User: The target is the heat shock protein Hsp20 from Halobacillus.

Target sequence: MSVMSQQDEQFPKLLNDAFHKIVRSMDSYFSQSIKQLGDFLHEHTFPVSLQEINNEVIIQAQLPEADRSQIEVEIIGNHIRIAVQHTEVTEMRSDQHHQYHRQQTRQVMERTVTLPFTISEKDTLAHFENGILTIKTPKRYPNSGYIDIK

Starting binder sequence: SDDEEIDGLSPDEMFDFLARRTRRKLRTAARLIRRYLGGEEADRLIRFANAPLQRLYRRSARRLRRAL

Predicted starting complex, target first:
């Protein structure tokens, strides 16, 4: 078998080409779906991340369109509630009266972060800079101790 | 790298590659959901999506083996 037909070499190439198309289609589909999901989530909420570093929990909320005055942080036991007030402004003009009309509607977006320990308000620090809210709180462990046997 | 070599793979290697790549994509989606909605929702996504994909890959592998 010193000479192979052209058809024998085309089948492996066709299979490989089909596989490449499948991989590219899968990547394109996921990228588009991830973008659509991200756009939807961004419209209705805001991203929050949580890290544990050096016996601290660090929570970061990305709020690039908010002012510090629009943000509330509340500690409730082992929960941290982050609330952001969003004011929608609708401008309407009356050319007949040369007036501007503004209408405000307040909406609140919120996230609640739950930790596996009761949070110390006294030892919790919050900072808002460059559109990022950073909350740092020390990790706490349940109290423990030996009990007398009577 | 982003561009793994995918030339010359056997059918079994092709399915393994797709399974691995799909899990990577799901982890990317789960990270996004974790950031915006929380860890419980991200875990729910992984559990919900993983079973149908495993079934699909097993069925595809079975069909391919029968054809050979």

Model: All structures and outcomes here come from computed predictions, not measurements.

User: The first trial pairs L9→I with Y36→A in the binder. What happens?

Model: L9 rests on the target's F19, while Y36 lies against its L41, H42, T45, F46 and P47 and makes a backbone hydrogen bond to R111. The pair is computed to be unfavorable, and no reliable binding pose emerges. Losing the broad aromatic ring is a likely cause, though neither swap is tested alone.

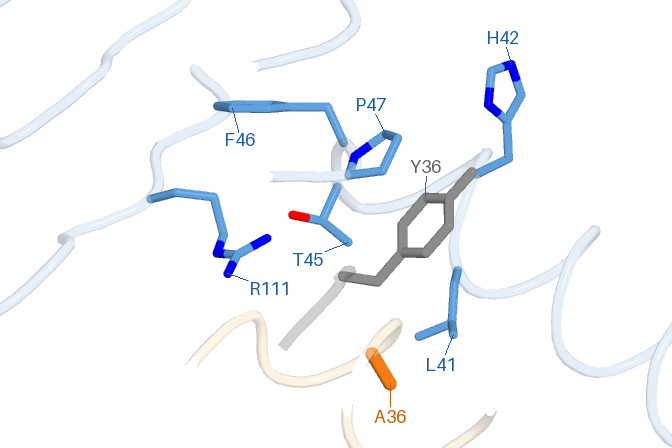
Y36→A, laid onto the earlier pose, with the old side chain gray, the new one orange and target residues L41, H42, T45, F46, P47 and R111 blue. Each close-up shows one of several predicted models, with close polar atoms joined by dashes; the text counts only contacts that most of the models share.

User: What about L32→P?

Model: L32, in the binder's first helix, contacts the target's L37 and L41. The swap is predicted to be harmless, and the start remains the running best. Proline only grazes that patch, and binder R35 loses its backbone bonds. New contacts may compensate, including binder A29 with target I34 and binder R35 with target Q62.

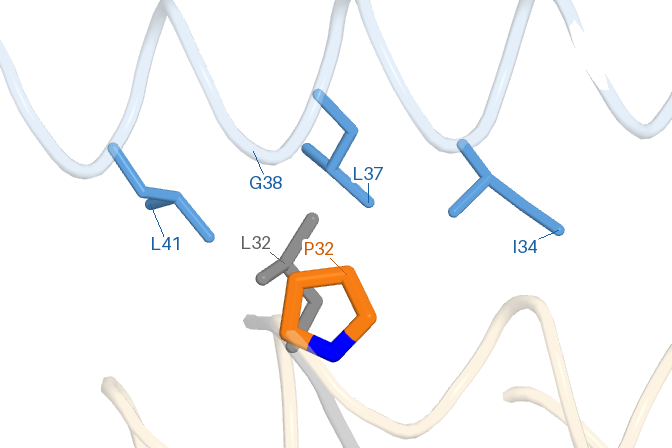
L32→P beside target I34, L37, G38 and L41.

User: And L32→F?

Model: This replaces the same leucine on the target's L37 and L41, and is expected to make little difference. Phenylalanine keeps both contacts and reaches target G38, suggesting room for a ring but no need for one.

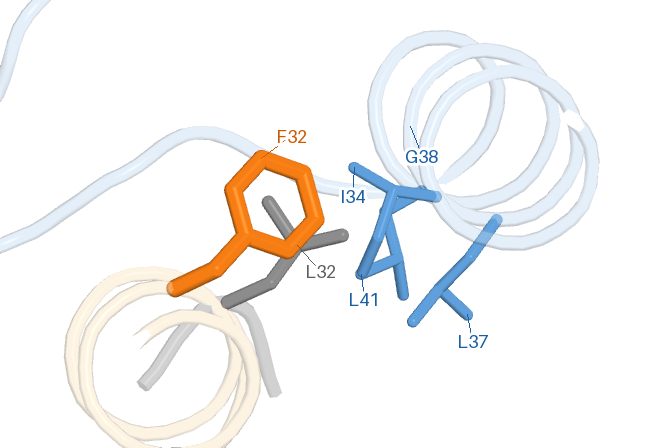
L32→F beside target I34, L37, G38 and L41.

User: How does R34→V fare?

Model: R34, late in the first helix, only brushes the target's V48 and R111. Valine is expected to hurt. The binder can no longer be placed with confidence, which such light contacts do not explain. A side chain branched at its beta carbon may suit this helix poorly.

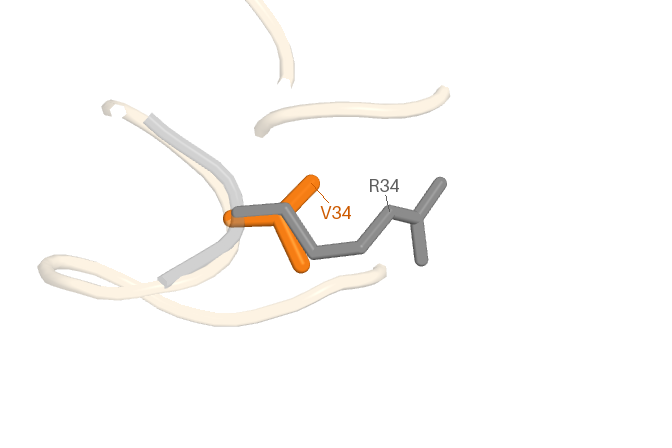
R34→V, with no target residue near enough to draw.

User: What does R35→M do?

Model: R35 sits against the target's P47 and forms backbone hydrogen bonds with its V48 and R111. The swap is computed to be neutral. Methionine preserves all of this, so the positive charge appears dispensable.

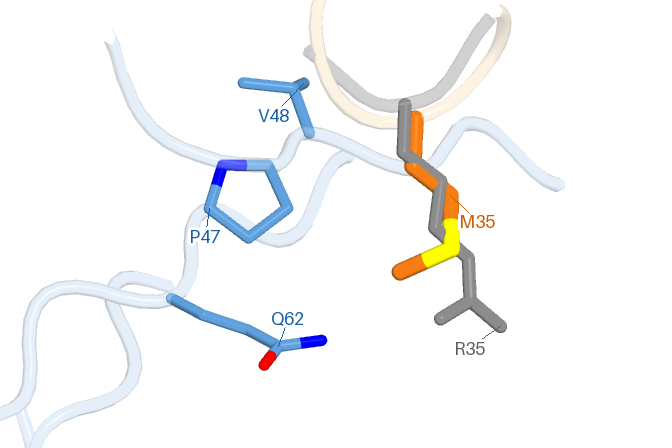
R35→M with target P47, V48 and Q62.

User: What about T28→I?

Model: T28, in the first helix, has no consistent contact with the target. Isoleucine is predicted to be helpful, and this design becomes the running best. I28 meets target F30, while binder K25 and L32 gain contacts with target M26 and I34, respectively. A larger, nonpolar side chain probably covers the aromatic ring better than threonine can.

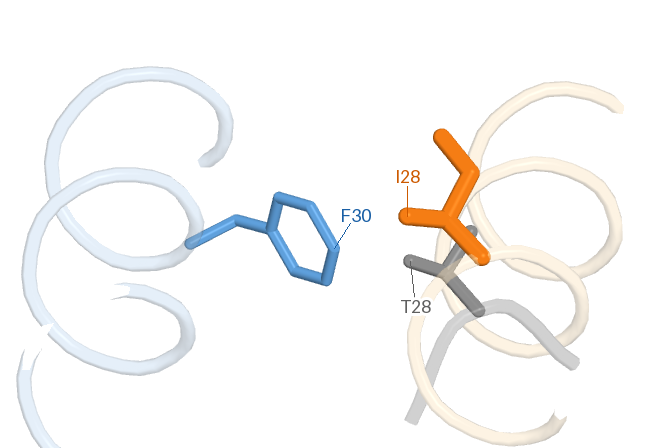
T28→I beside target F30.

User: What happens with L64→V?

Model: L64, in the binder's second helix, touches the target's L15. Valine is expected to neither help nor hurt, so leucine stays. The shorter side chain scarcely reaches L15, which suggests that this contact contributes little.

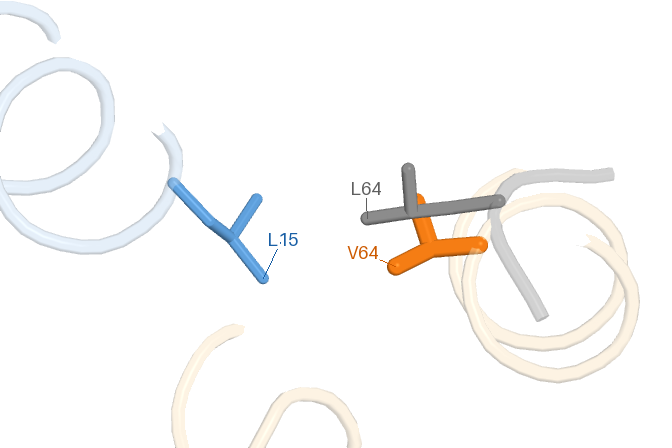
L64→V beside target L15.

User: And G38→E in the binder?

Model: This glycine, in the loop after the first helix, just grazes the target's R111. The swap is computed to be neutral and is not kept. Glutamate forms a salt bridge with R111, but the cost of shedding water, or the loss of contacts with target L15 and N16, may cancel the benefit.

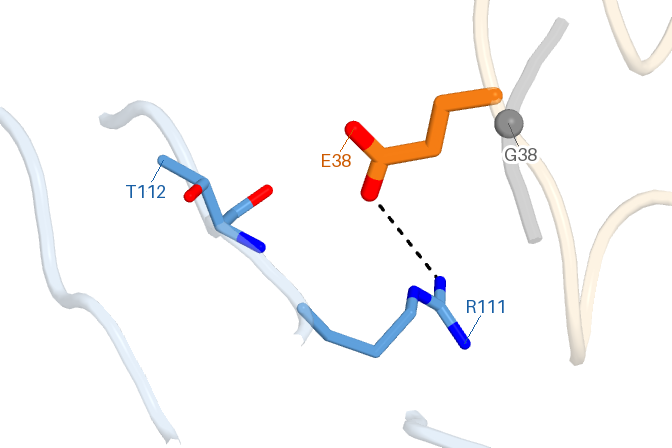
G38→E with target R111 and T112, the old binder laid onto the new pose.

User: How does L18→Q fare?

Model: L18, in the first helix, nestles against the target's F19 and M26. Glutamine is predicted to be very harmful, leaving no dependable pose. A polar amide probably fits badly among these greasy side chains, where it would lack hydrogen bond partners.

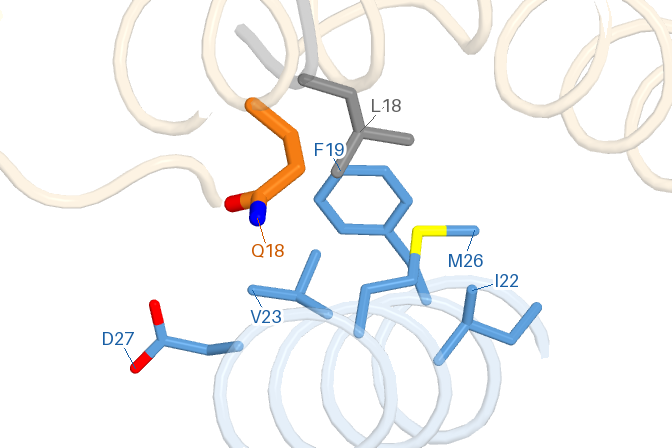
L18→Q with target F19, I22, V23, M26 and D27.

User: What about I6→V together with R21→T?

Model: I6, in the binder's opening loop, touches target F19 and H20. R21, in the first helix, lies along target V23 and M26 and forms a salt bridge with D27. Together the swaps are expected to hurt. V6 retains its contacts, whereas T21 has no lasting ones. That points toward the loss of arginine's reach and charge, although the trial does not isolate it.

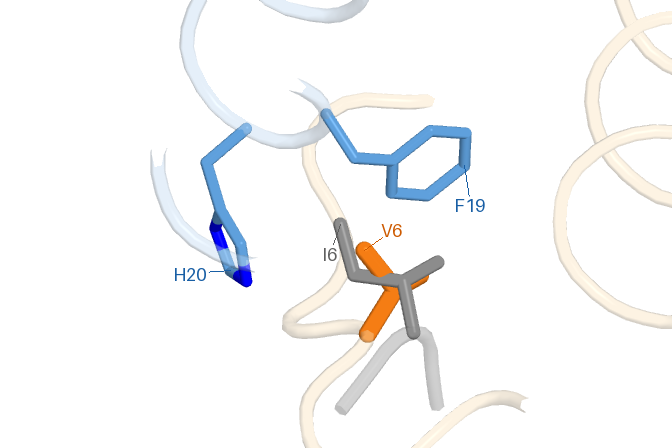
I6→V beside target F19 and H20.

User: What does L64→I do?

Model: In the running best, L64 still rests on target L15. The swap is predicted to be harmless, with no gain to carry forward. Isoleucine maintains the contact, and given the valine result, the exact nonpolar shape seems unimportant here.

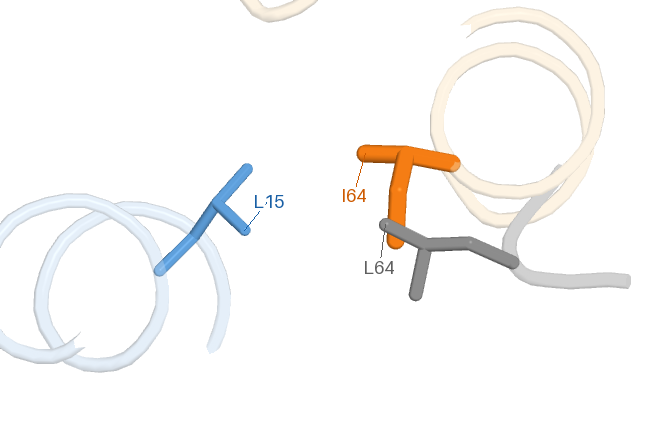
L64→I beside target L15.

User: And R35→P?

Model: R35, near the end of the first helix, makes backbone hydrogen bonds with the target's V48 and R111. Proline is computed to be favorable and joins I28 in the running best. It keeps those bonds and fits against target P47. Nearby packing shifts: binder L26, A29 and I33 meet target F30, I34 and L41, respectively, while binder I28 leaves F30 and L32 leaves L41. Methionine also touches P47 without benefit, so proline's advantage may lie in holding the backbone in a suitable shape.

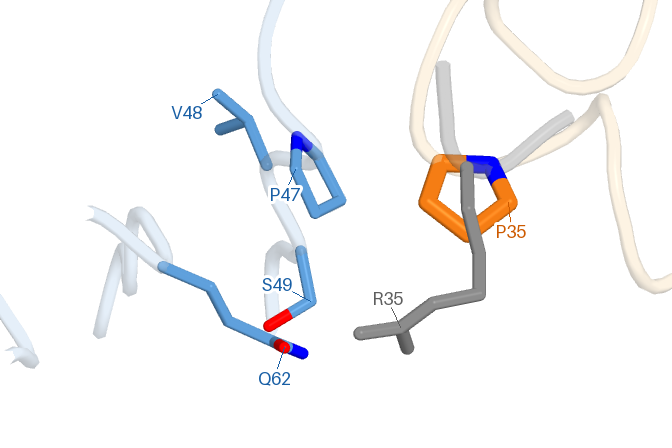
R35→P with target P47, V48, S49 and Q62.

User: What happens with L68→M?

Model: L68, at the binder's C terminus, contacts the target's F11. Little change is expected from this swap, and leucine stays. Methionine finds no stable contact, so the hold on F11 is probably minor.

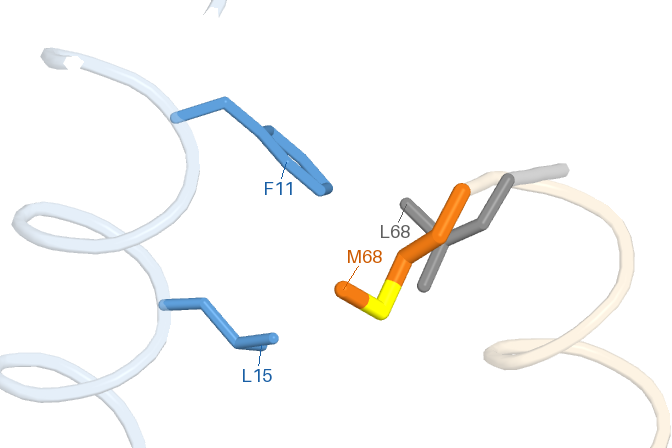
L68→M with target F11 and L15.

User: How about L26→I?

Model: L26, in the first helix, now leans on the target's F30. This swap is computed to be strongly unfavorable. I26 loses that contact, and although binder I28 returns to F30, binder A29, L32 and L68 part from target I34, L37 and F11, respectively. Moving the branch closer to the backbone may disturb how the whole helix sits.

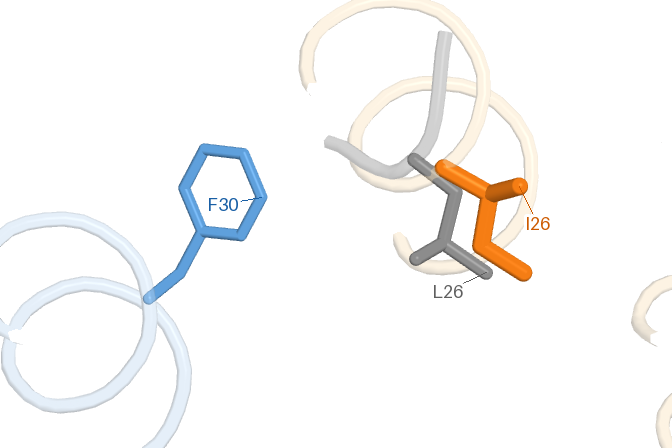
L26→I beside target F30.

User: What about S1→N with K25→Y?

Model: S1, at the binder's N terminus, has no regular target partner. K25, in the first helix, touches target D27 and F30 and forms a salt bridge with D27. The pair is expected to help, and both swaps enter the running best. N1 stays unengaged, while Y25 lies against target M26 and F30 and hydrogen bonds to D27's side chain and backbone. Binder I28 also regains target F30. Tyrosine plausibly drives the gain, its ring and hydroxyl suiting this partly polar patch, but it is not tested alone.

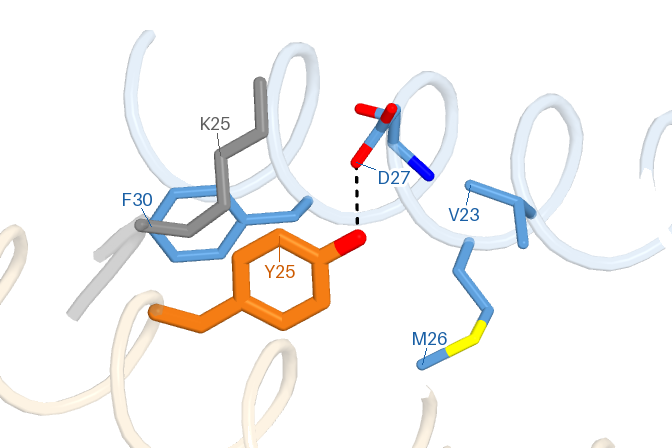
K25→Y with target V23, M26, D27 and F30.

User: How do L53→V and S60→V fare together?

Model: Both sit in the second helix, L53 against target F30 and S60 against target M26. The combination is predicted to be very harmful. Neither valine holds a target contact, and binder L56 loses target M26 and Y29. Valine may be too short at 53, too bulky at 60, or awkward in the helix, and the trial cannot separate these possibilities.

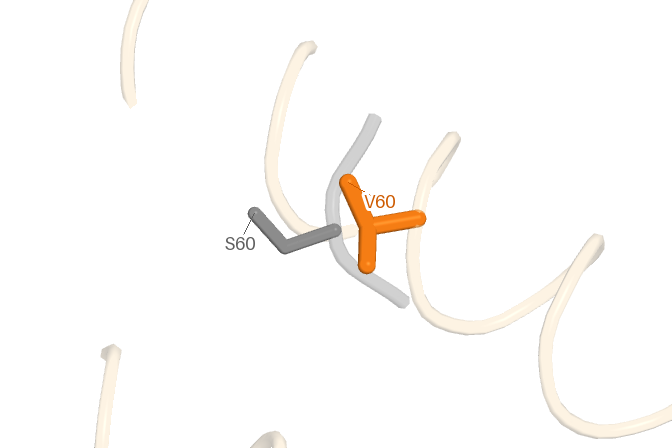
S60→V, the old binder laid onto the new pose, with no target residue near enough to draw.

User: And L45→E with R59→Q?

Model: In the second helix, L45 lightly touches target L37, and R59 has no persistent target contact. These swaps are expected to hurt. Neither new residue engages the target, binder L56 loses target M26 and Y29, and binder Y25 loses its bond to the backbone of target D27. The effect looks indirect, perhaps from a charge unsettling the binder's own packing, but either swap could be responsible.

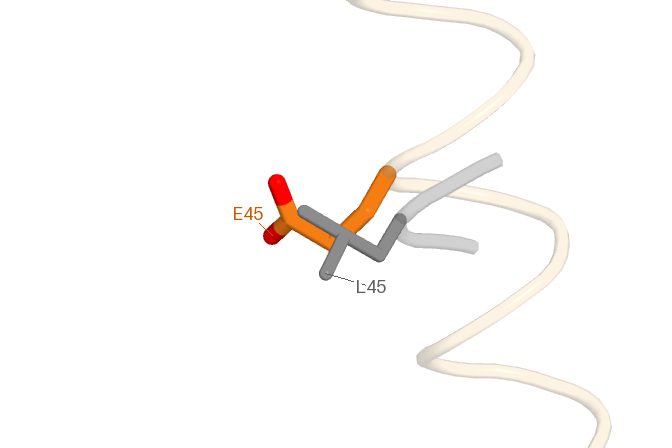
L45→E, the old binder laid onto the new pose, with no target residue near enough to draw.

User: Which design is best overall?

Model: It carries S1→N, K25→Y, T28→I and R35→P. It is computed to be far more favorable than the start, with a confidently predicted interface.

Final binder sequence: NDDEEIDGLSPDEMFDFLARRTRRYLRIAARLIRPYLGGEEADRLIRFANAPLQRLYRRSARRLRRAL

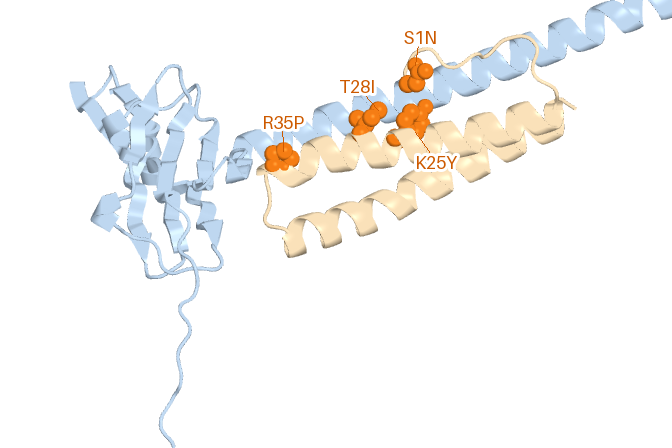
The final complex, with the target pale blue, the binder pale orange and the side chains that differ from the start as orange spheres.

User: What does this target want from a binder?

Model: The predictions favor nonpolar coverage along the target's helical surface. Binder I6, L9, M14, F17 and L18 surround target F19. Binder Y25, I28, L53, L56 and S60 cover the patch around target M26 and F30, and binder L32 and I33 meet target L37. Polar partners suit target D27, which takes a salt bridge from binder R21 and hydrogen bonds from Y25. Around target P47, the predictions favor proline at binder position 35 and a large aromatic at 36, with backbone bonds to target V48 and R111.

They disfavor glutamine at binder position 18 and beta branching at 26 or 34. Paired swaps also argue, less directly, against shortening 21 or 36, placing valines at 53 and 60, or combining glutamate at 45 with glutamine at 59. Binder positions 32, 38, 64 and 68 tolerate the swaps tried, with no predicted gain.